Biochemist: What are we starting from, and how does it sit on the target?

Structural biologist: The target is a HicB family antitoxin from Lactiplantibacillus mudanjiangensis, or possibly one domain of it. The binder is a 119-residue nanobody that starts without a reliable predicted position on the target. Every structure here is a model, and any gain, loss or preservation of binding is calculated rather than measured.

Biochemist: Here are the chains, which we number sequentially, without an antibody numbering scheme.

Target: MTETWRVYPVIMSYVPANQPTPYLVEIPAFQGETQGRSVADGMRQARTYMGLAASELIVRGKEVPASETHLPVVSAPTIVTLVEVEIGQV

Starting nanobody: QVQLQESGGGLVQAGGSLRLSCAASGTLFMLSNMGWYRQAPGKQREWVAGINNQGRTNYADFVKGRFTISRDNAKNTVFLQMNSLKPEDTAVYYCNRIRWRTKTAEGPWGKGTQVTVSS

The predicted pose of the binder on its target:
């Protein structure tokens, strides 16, 4: 069955020189990056990034990365979390 | 694989303006962070301006207030509006995909576009 929702690790680093979006957001499963104004905004931006990237892969007939629950090891104050993404349909 | 083509350079008098364009081919342009770099004769290539995949901009200190980077995702194009040009802005200008944190170029360089500012 087609998996509708997947989860991926997201890594957020606070870089104050990068205002107004000081949270740099890495998305390893898609070799991507984005940014946020806050931790919560970074999570939302990551979800949007992954949804768009997954949709493009589907349109091109490419595989979308499987869910990944193994979180990379990071040092404080870097934040690592899982973000769910609806994979999907038009 | 993204291919990039710079255009819009030319000869202009000091105080003048030019608008550079960077046409990208390939699919995922809207997810890419983009930047402009320049290289004057005998100097290292240096970062000028960046625009991330959310449309936020950042500029090198030497060009703040004079240059504006923008993007049109529907046309897969990045622009650099250059105002109040100075002779020290003379260089070949390049665009590239970038890592936003480091401003490091991620892809191969194009041919660039020559900007020459006369006094």
């Amino acid at each position: 069955m087609t998996e509708t929702w997947r989860v991926y690790p997201v890594i957020m680093s606070y870089v104050p020189a990068n205002q107004p979006t000081p949270y740099l957001v890495e998305i390893p499963a898609f070799q991507g990056e984005t940014q946020g104004r806050s931790v919560a905004d970074g999570m939302r931006q990551a979800r949007t990034y992954m949804g768009l990237a997954a949709s493009e892969l589907i349109v091109r007939g490419k595989e979308v990365p499987a869910s990944e629950t193994h979180l990379p090891v990071v040092s404080a104050p870097t934040i690592v979390t899982l973000v769910e993404v609806e994979i999907g349909q038009v | 694989q993204v291919q990039l083509q710079e255009s819009g350079g030319g000869l202009v008098q000091a105080g003048g303006s030019l608008r550079l364009s960077c046409a990208a081919s390939g699919t995922l342009f809207m997810l890419s962070n983009m930047g402009w770099y320049r290289q004057a004769p005998g100097k290292q290539r240096e970062w000028v301006a960046g625009i991330n995949n959310q449309g936020r901009t950042n500029y090198a200190d030497f060009v703040k207030g004079r240059f504006t980077i923008s993007r049109d995702n529907a046309k897969n194009t990045v622009f650099l509006q250059m105002n109040s040009l100075k002779p020290e802005d003379t260089a070949v200008y390049y665009c590239n995909r970038i890592r936003w944190r480091t401003k490091t170029a991620e892809g191969p360089w194009g041919k660039g576009t020559q900007v020459t500012v006369s006094s």

Each substitution is in the binder, and each variant is built on and compared with the best design so far. Should L28P, in CDR1, go into affinity maturation?

Structural biologist: It is optional, as predicted binding is about the same. The proline rests against E56 on a target helix, whereas the original leucine cannot be placed with confidence. That contact brings no clear advantage, so we keep the starting design.

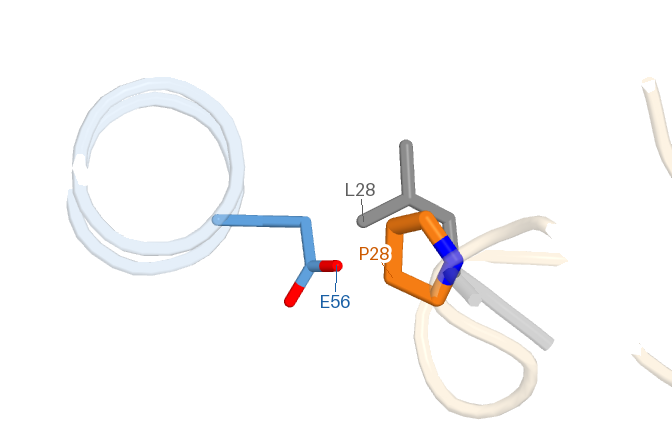
L28P beside target E56, with the old side chain gray, the new one orange and target residues blue, as in all the close-ups. Throughout, dashed lines are the polar contacts of just the one model drawn; the description keeps to bonds found in a majority of the models.

Biochemist: Briefly, W100H in CDR3 and binding?

Structural biologist: It impairs predicted binding. Histidine is smaller and more polar than tryptophan, so it may offer too little surface to bury. Neither design docks convincingly, so I cannot point to a lost contact.

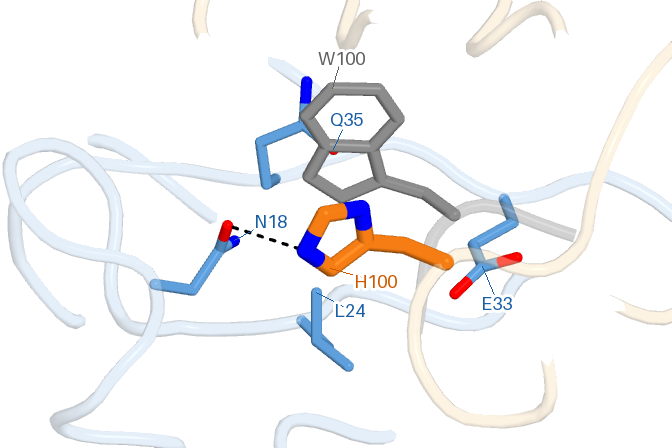
W100H with target N18, L24, E33 and Q35.

Biochemist: What would you expect from N53Q in CDR2 together with R99T+K103S in CDR3?

Structural biologist: Probably nothing; the prediction hardly moves. The variant lengthens an amide side chain and removes two positive charges, and its placement remains uncertain. Effects could cancel, so this doesn't show that any of the three positions is dispensable. We leave it aside.

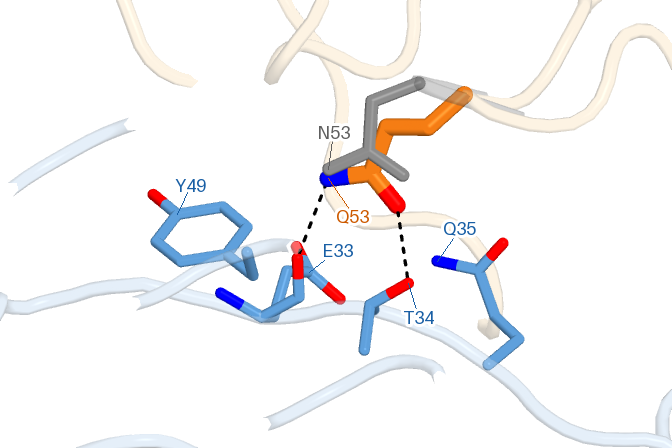
N53Q with target E33, T34, Q35 and Y49.

Biochemist: Say whether L31E, in CDR1, hurts or helps.

Structural biologist: It hurts, in the model. A hydrophobic side chain becomes a charged one, which would be costly to bury. That is an inference from chemistry, since there is no dependable pose to inspect.

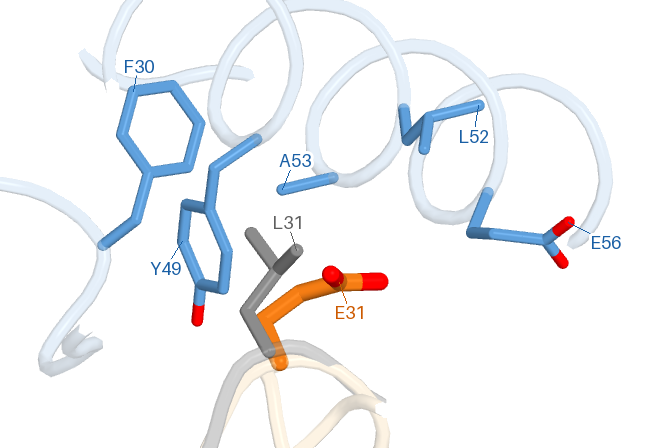
L31E with target F30, Y49, L52, A53 and E56, the old binder laid onto the new pose.

Biochemist: Should Q54K+W100F+K103G go forward?

Structural biologist: No, it is predicted to undermine binding. CDR2 gains a positive charge, while CDR3 loses one and gets a smaller aromatic ring. With three substitutions and no settled interface, I cannot assign the blame.

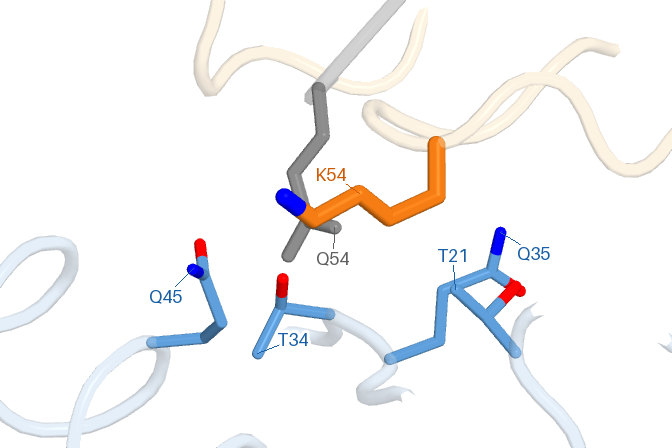
Q54K with target T21, T34, Q35 and Q45.

Biochemist: Briefly, L28K+L31I+N52G?

Structural biologist: Computed binding is impaired. CDR1 gains a charge at position 28 and branching nearer the backbone at 31, and CDR2 loses an amide at 52. The nanobody still has no trustworthy position, so contacts cannot tell us which change matters.

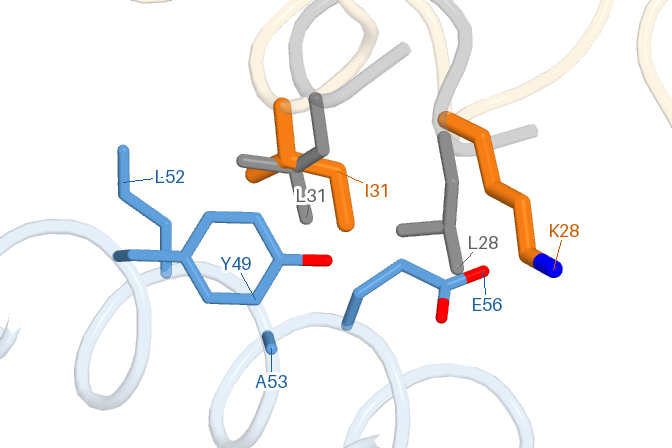
L31I and L28K with target Y49, L52, A53 and E56.

Biochemist: What would L31G do to the strength of binding, if anything?

Structural biologist: Probably weaken it, going by the prediction. Glycine removes the side chain and makes the loop more flexible. The docking is again uncertain, but together with the glutamate result this suggests that leucine's hydrophobic bulk is useful here.

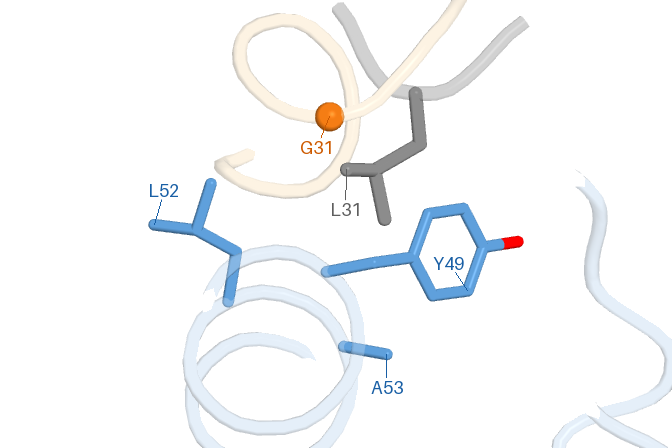
L31G with target Y49, L52 and A53.

Biochemist: Does Q54T hurt or help?

Structural biologist: It is expected to hurt. Threonine keeps this CDR2 position polar but shortens its reach. No reliable contacts exist before or after to explain the decline.

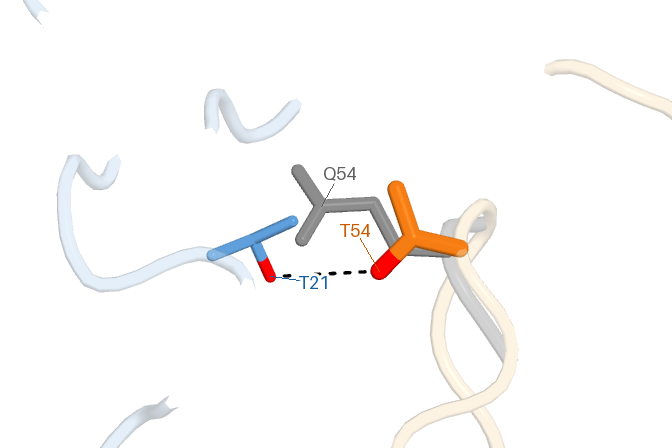
Q54T near target T21, the old binder laid onto the new pose.

Biochemist: Should we take L28I+N52K+R99Y into maturation?

Structural biologist: No, it seems to weaken modelled binding. It pairs a conservative CDR1 swap with a new charge in CDR2 and an aromatic ring in place of a charge in CDR3. The pose stays unresolved, and so do the individual effects.

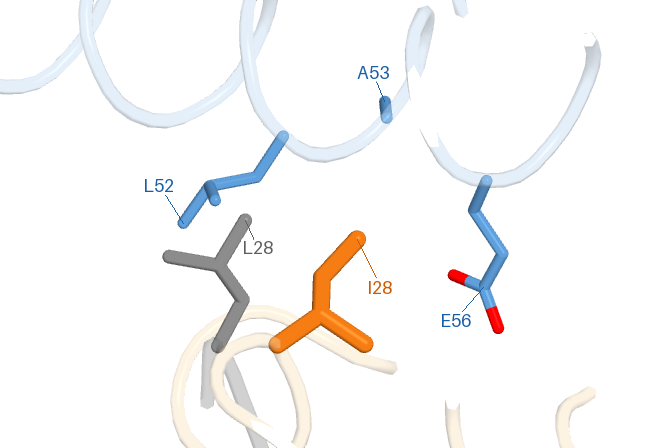
L28I with target L52, A53 and E56, the old binder laid onto the new pose.

Biochemist: Briefly, M30F+R56S+W100F, one in each CDR?

Structural biologist: Predicted binding suffers. Position 30 becomes aromatic, 56 becomes small and uncharged, and 100 loses its indole, with no convincing binding mode emerging. W100F has now appeared in two weaker combinations, though neither isolates it.

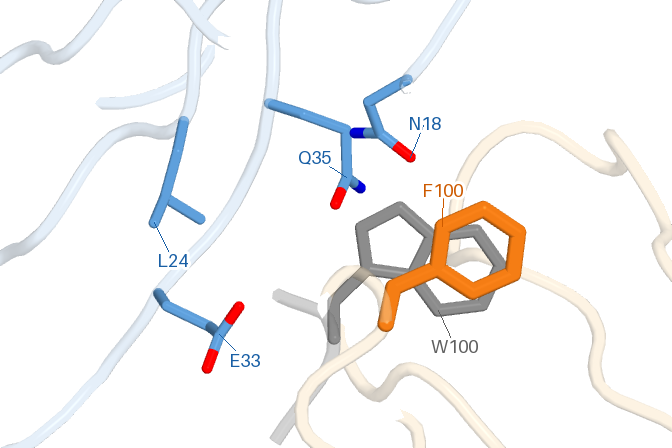
W100F, from the triple variant, with target N18, L24, E33 and Q35.

Biochemist: What do you expect T27E, in CDR1, to do?

Structural biologist: Probably nothing, as computed binding is roughly level. The threonine has no assured contacts, while the glutamate forms salt bridges with target R60 and K62 and lies against target R60 and E56. Repulsion from E56, which is also negative, may offset the attraction. We stay with the starting design.

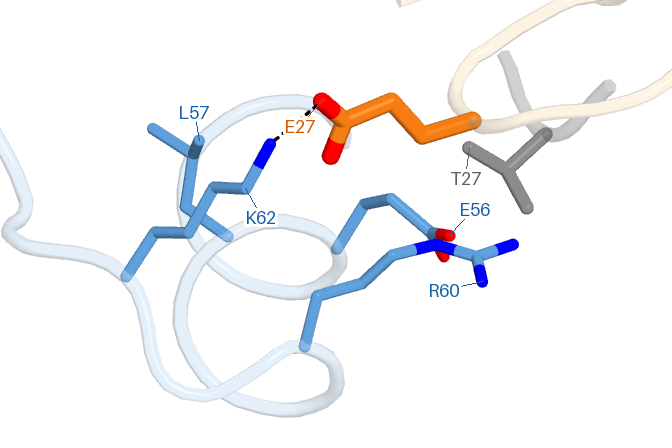
T27E with target E56, L57, R60 and K62.

Biochemist: Say whether W100F alone hurts or helps.

Structural biologist: It hurts predicted binding, so it may have contributed in both combinations. There is no firm pose, but histidine and phenylalanine both fall short of tryptophan. I infer that being aromatic is not enough, and that the indole's size or shape matters.

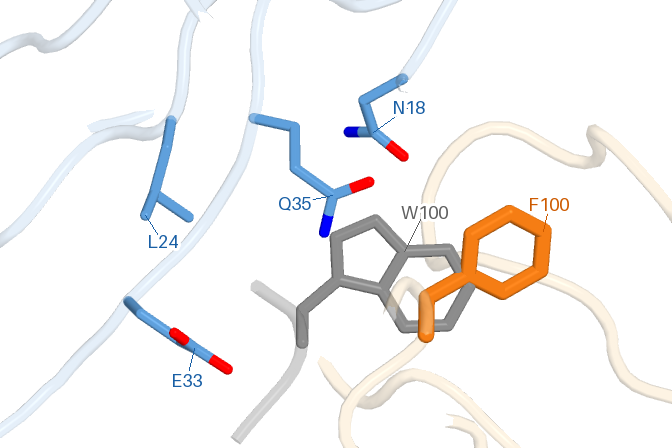
W100F as a single substitution, with target N18, L24, E33 and Q35.

Biochemist: Should L28R+N33R+N52Y go forward?

Structural biologist: No, the model has it undermining binding. Two arginines enter CDR1 and a bulky tyrosine enters CDR2, and placement remains doubtful. All three combinations that replace binder N52 are weaker, but each changes other residues too.

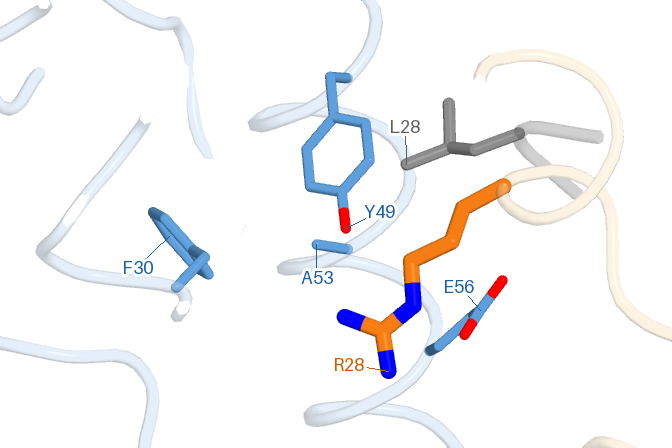
L28R with target F30, Y49, A53 and E56, the old binder laid onto the new pose.

Biochemist: Briefly, L28I+Q54L+R56I and binding?

Structural biologist: It improves predicted binding, and a defined pose appears where there was none. In CDR1, I28 meets A53 and E56 of the target helix. In CDR2, L54 sits against target T21 and Q35, and I56 against P20 and T21 in a target loop.

Biochemist: Why would those side chains suit that surface?

Structural biologist: Proline's ring and threonine's methyl group offer nonpolar surface, which leucine and isoleucine may cover better than glutamine and arginine. No substitution can take the credit alone, and L28I also occurs in a weaker variant. All three carry forward as the best design so far.

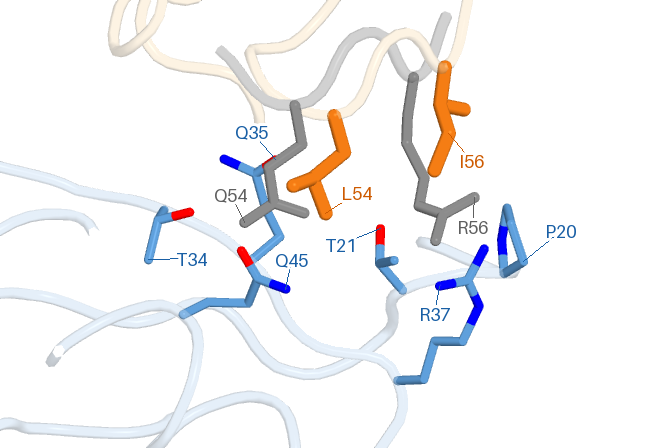
Q54L and R56I with target P20, T21, T34, Q35, R37 and Q45.

Biochemist: On that background, what would M30F do?

Structural biologist: Probably strengthen binding, according to the model. Methionine and phenylalanine both lean on target L52 in the helix, and the flat, more rigid ring may cover it better. Elsewhere, binder W100 gains a hydrogen bond to target Q35, and binder I28 loses touch with target A53.

We keep M30F. Its earlier, weaker showing came with R56S+W100F on the starting design, which illustrates how a combination can hide a useful substitution.

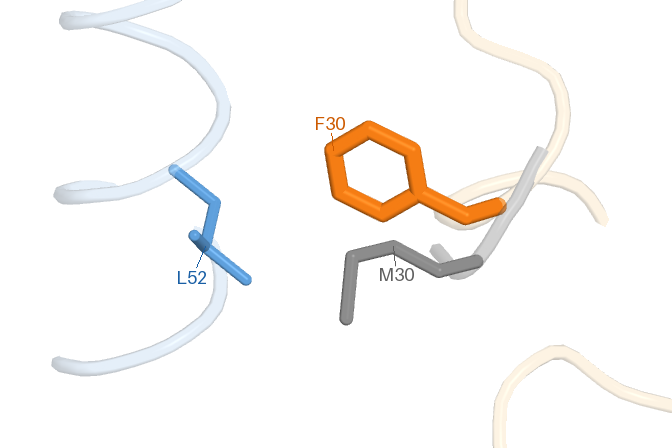
M30F beside target L52.

Biochemist: Say whether I98F, in CDR3, hurts or helps.

Structural biologist: It helps, and the predicted gain is large. Yet both isoleucine and phenylalanine only graze target E33, so direct contact doesn't explain it. The neighboring binder R99 gains a hydrogen bond to the backbone of target Q31 and settles against target E33, both in a strand.

Biochemist: Is anything given up?

Structural biologist: Binder N52 stops packing against target Q35, binder W100 loses its hydrogen bond to that residue, and binder R101 loses one to target S13. The ring may act indirectly, supporting a CDR3 shape that positions R99 well, but that is an inference. I98F joins the best design so far.

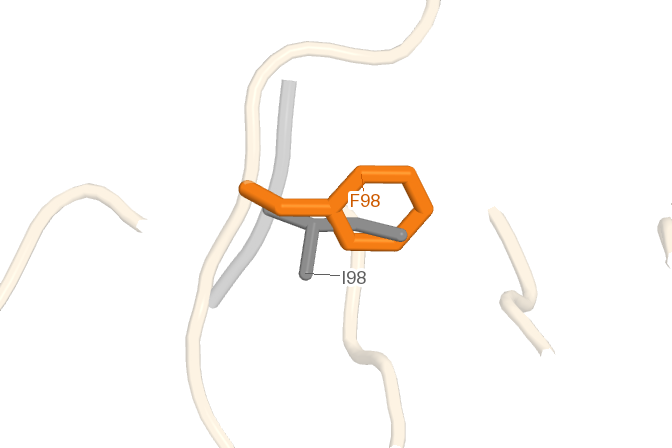
I98F, with no target residue close enough to be drawn.

Biochemist: Should L31M go into affinity maturation?

Structural biologist: No, it is predicted to undermine binding severely. Methionine touches the same helix residues as leucine, target Y49, L52 and A53, and binder T27 even gains hydrogen bonds to target E56 and R60. Those contacts don't account for the drop. Leucine's compact, branched shape may simply fit best, which agrees with the glutamate, glycine and isoleucine variants, although the isoleucine is not tested alone.

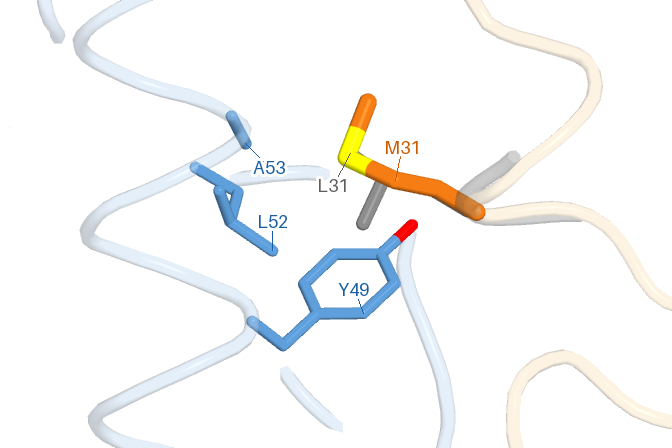
L31M with target Y49, L52 and A53.

Biochemist: Briefly, N52I?

Structural biologist: It greatly impairs predicted binding. The binder's asparagine hydrogen-bonds to target Q35, which isoleucine's side chain cannot do, and the variant no longer has a credible pose. A short amide seems to suit this spot, consistent with the weaker combinations carrying glycine, lysine or tyrosine. We keep N52.

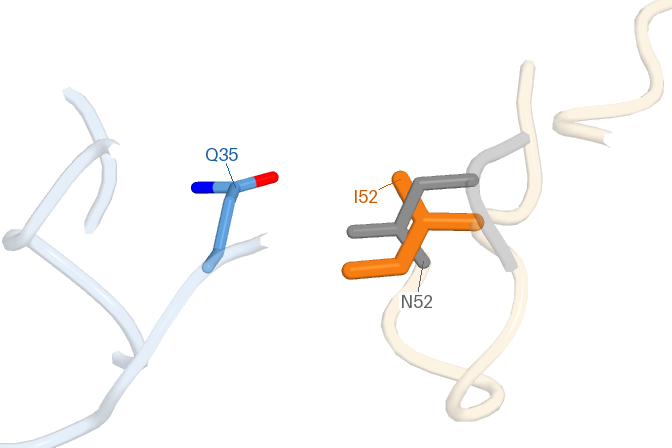
N52I beside target Q35.

Biochemist: Which design comes out best overall?

Structural biologist: The one carrying L28I+M30F+Q54L+R56I+I98F. It is predicted to bind far better than the start, and its modelled interface is confident, though whether it really binds is unknown.

Final nanobody: QVQLQESGGGLVQAGGSLRLSCAASGTIFFLSNMGWYRQAPGKQREWVAGINNLGITNYADFVKGRFTISRDNAKNTVFLQMNSLKPEDTAVYYCNRFRWRTKTAEGPWGKGTQVTVSS

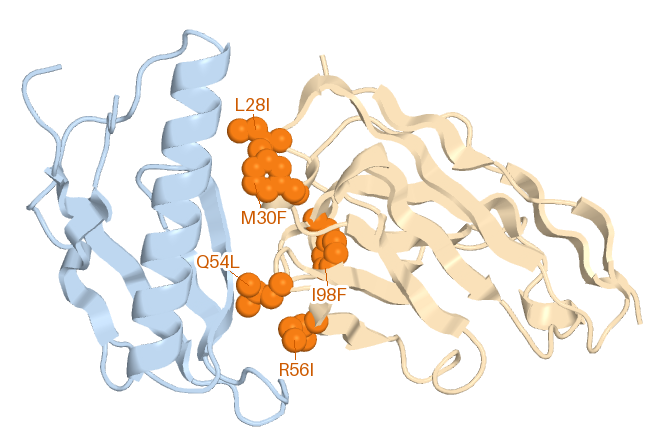
The whole final complex, with the target pale blue, the binder pale orange and side chains that differ from the start as orange spheres.

Biochemist: So what does this target want from a binder?

Structural biologist: The predictions favor hydrophobic side chains on either side of a polar center. On the helix side, binder L31 covers target Y49, L52 and A53, with binder F30 on target L52 and binder I28 on target E56. On the other side, aliphatic residues are favored in CDR2, with L54 against target Q35 and Q45, and I56 against target P20.

Along the target strand, the models favor short amides: binder N33, N53 and N52 hydrogen-bond to target E33, T34 and Q35, respectively. Binder R99 adds a salt bridge to target E33 and a hydrogen bond to the backbone of target Q31. Of these four, only N52 is probed alone.

In CDR3, they also favor phenylalanine at 98, apparently as a support, and tryptophan at 100. Binder W100 packs against target L24 and Q35, hydrogen-bonds to target N18, and uses its backbone to bond to target E33. Binder R101 also rests on target L24.

Biochemist: And what should a designer avoid?

Structural biologist: The predictions argue against smaller rings at binder position 100, shortening 54 to threonine, and giving up the amide at 52. They show no clear benefit from an acid at 27, where its salt bridges come with a nearby like charge. They also disfavor every tested replacement of binder L31, even one as similar as methionine.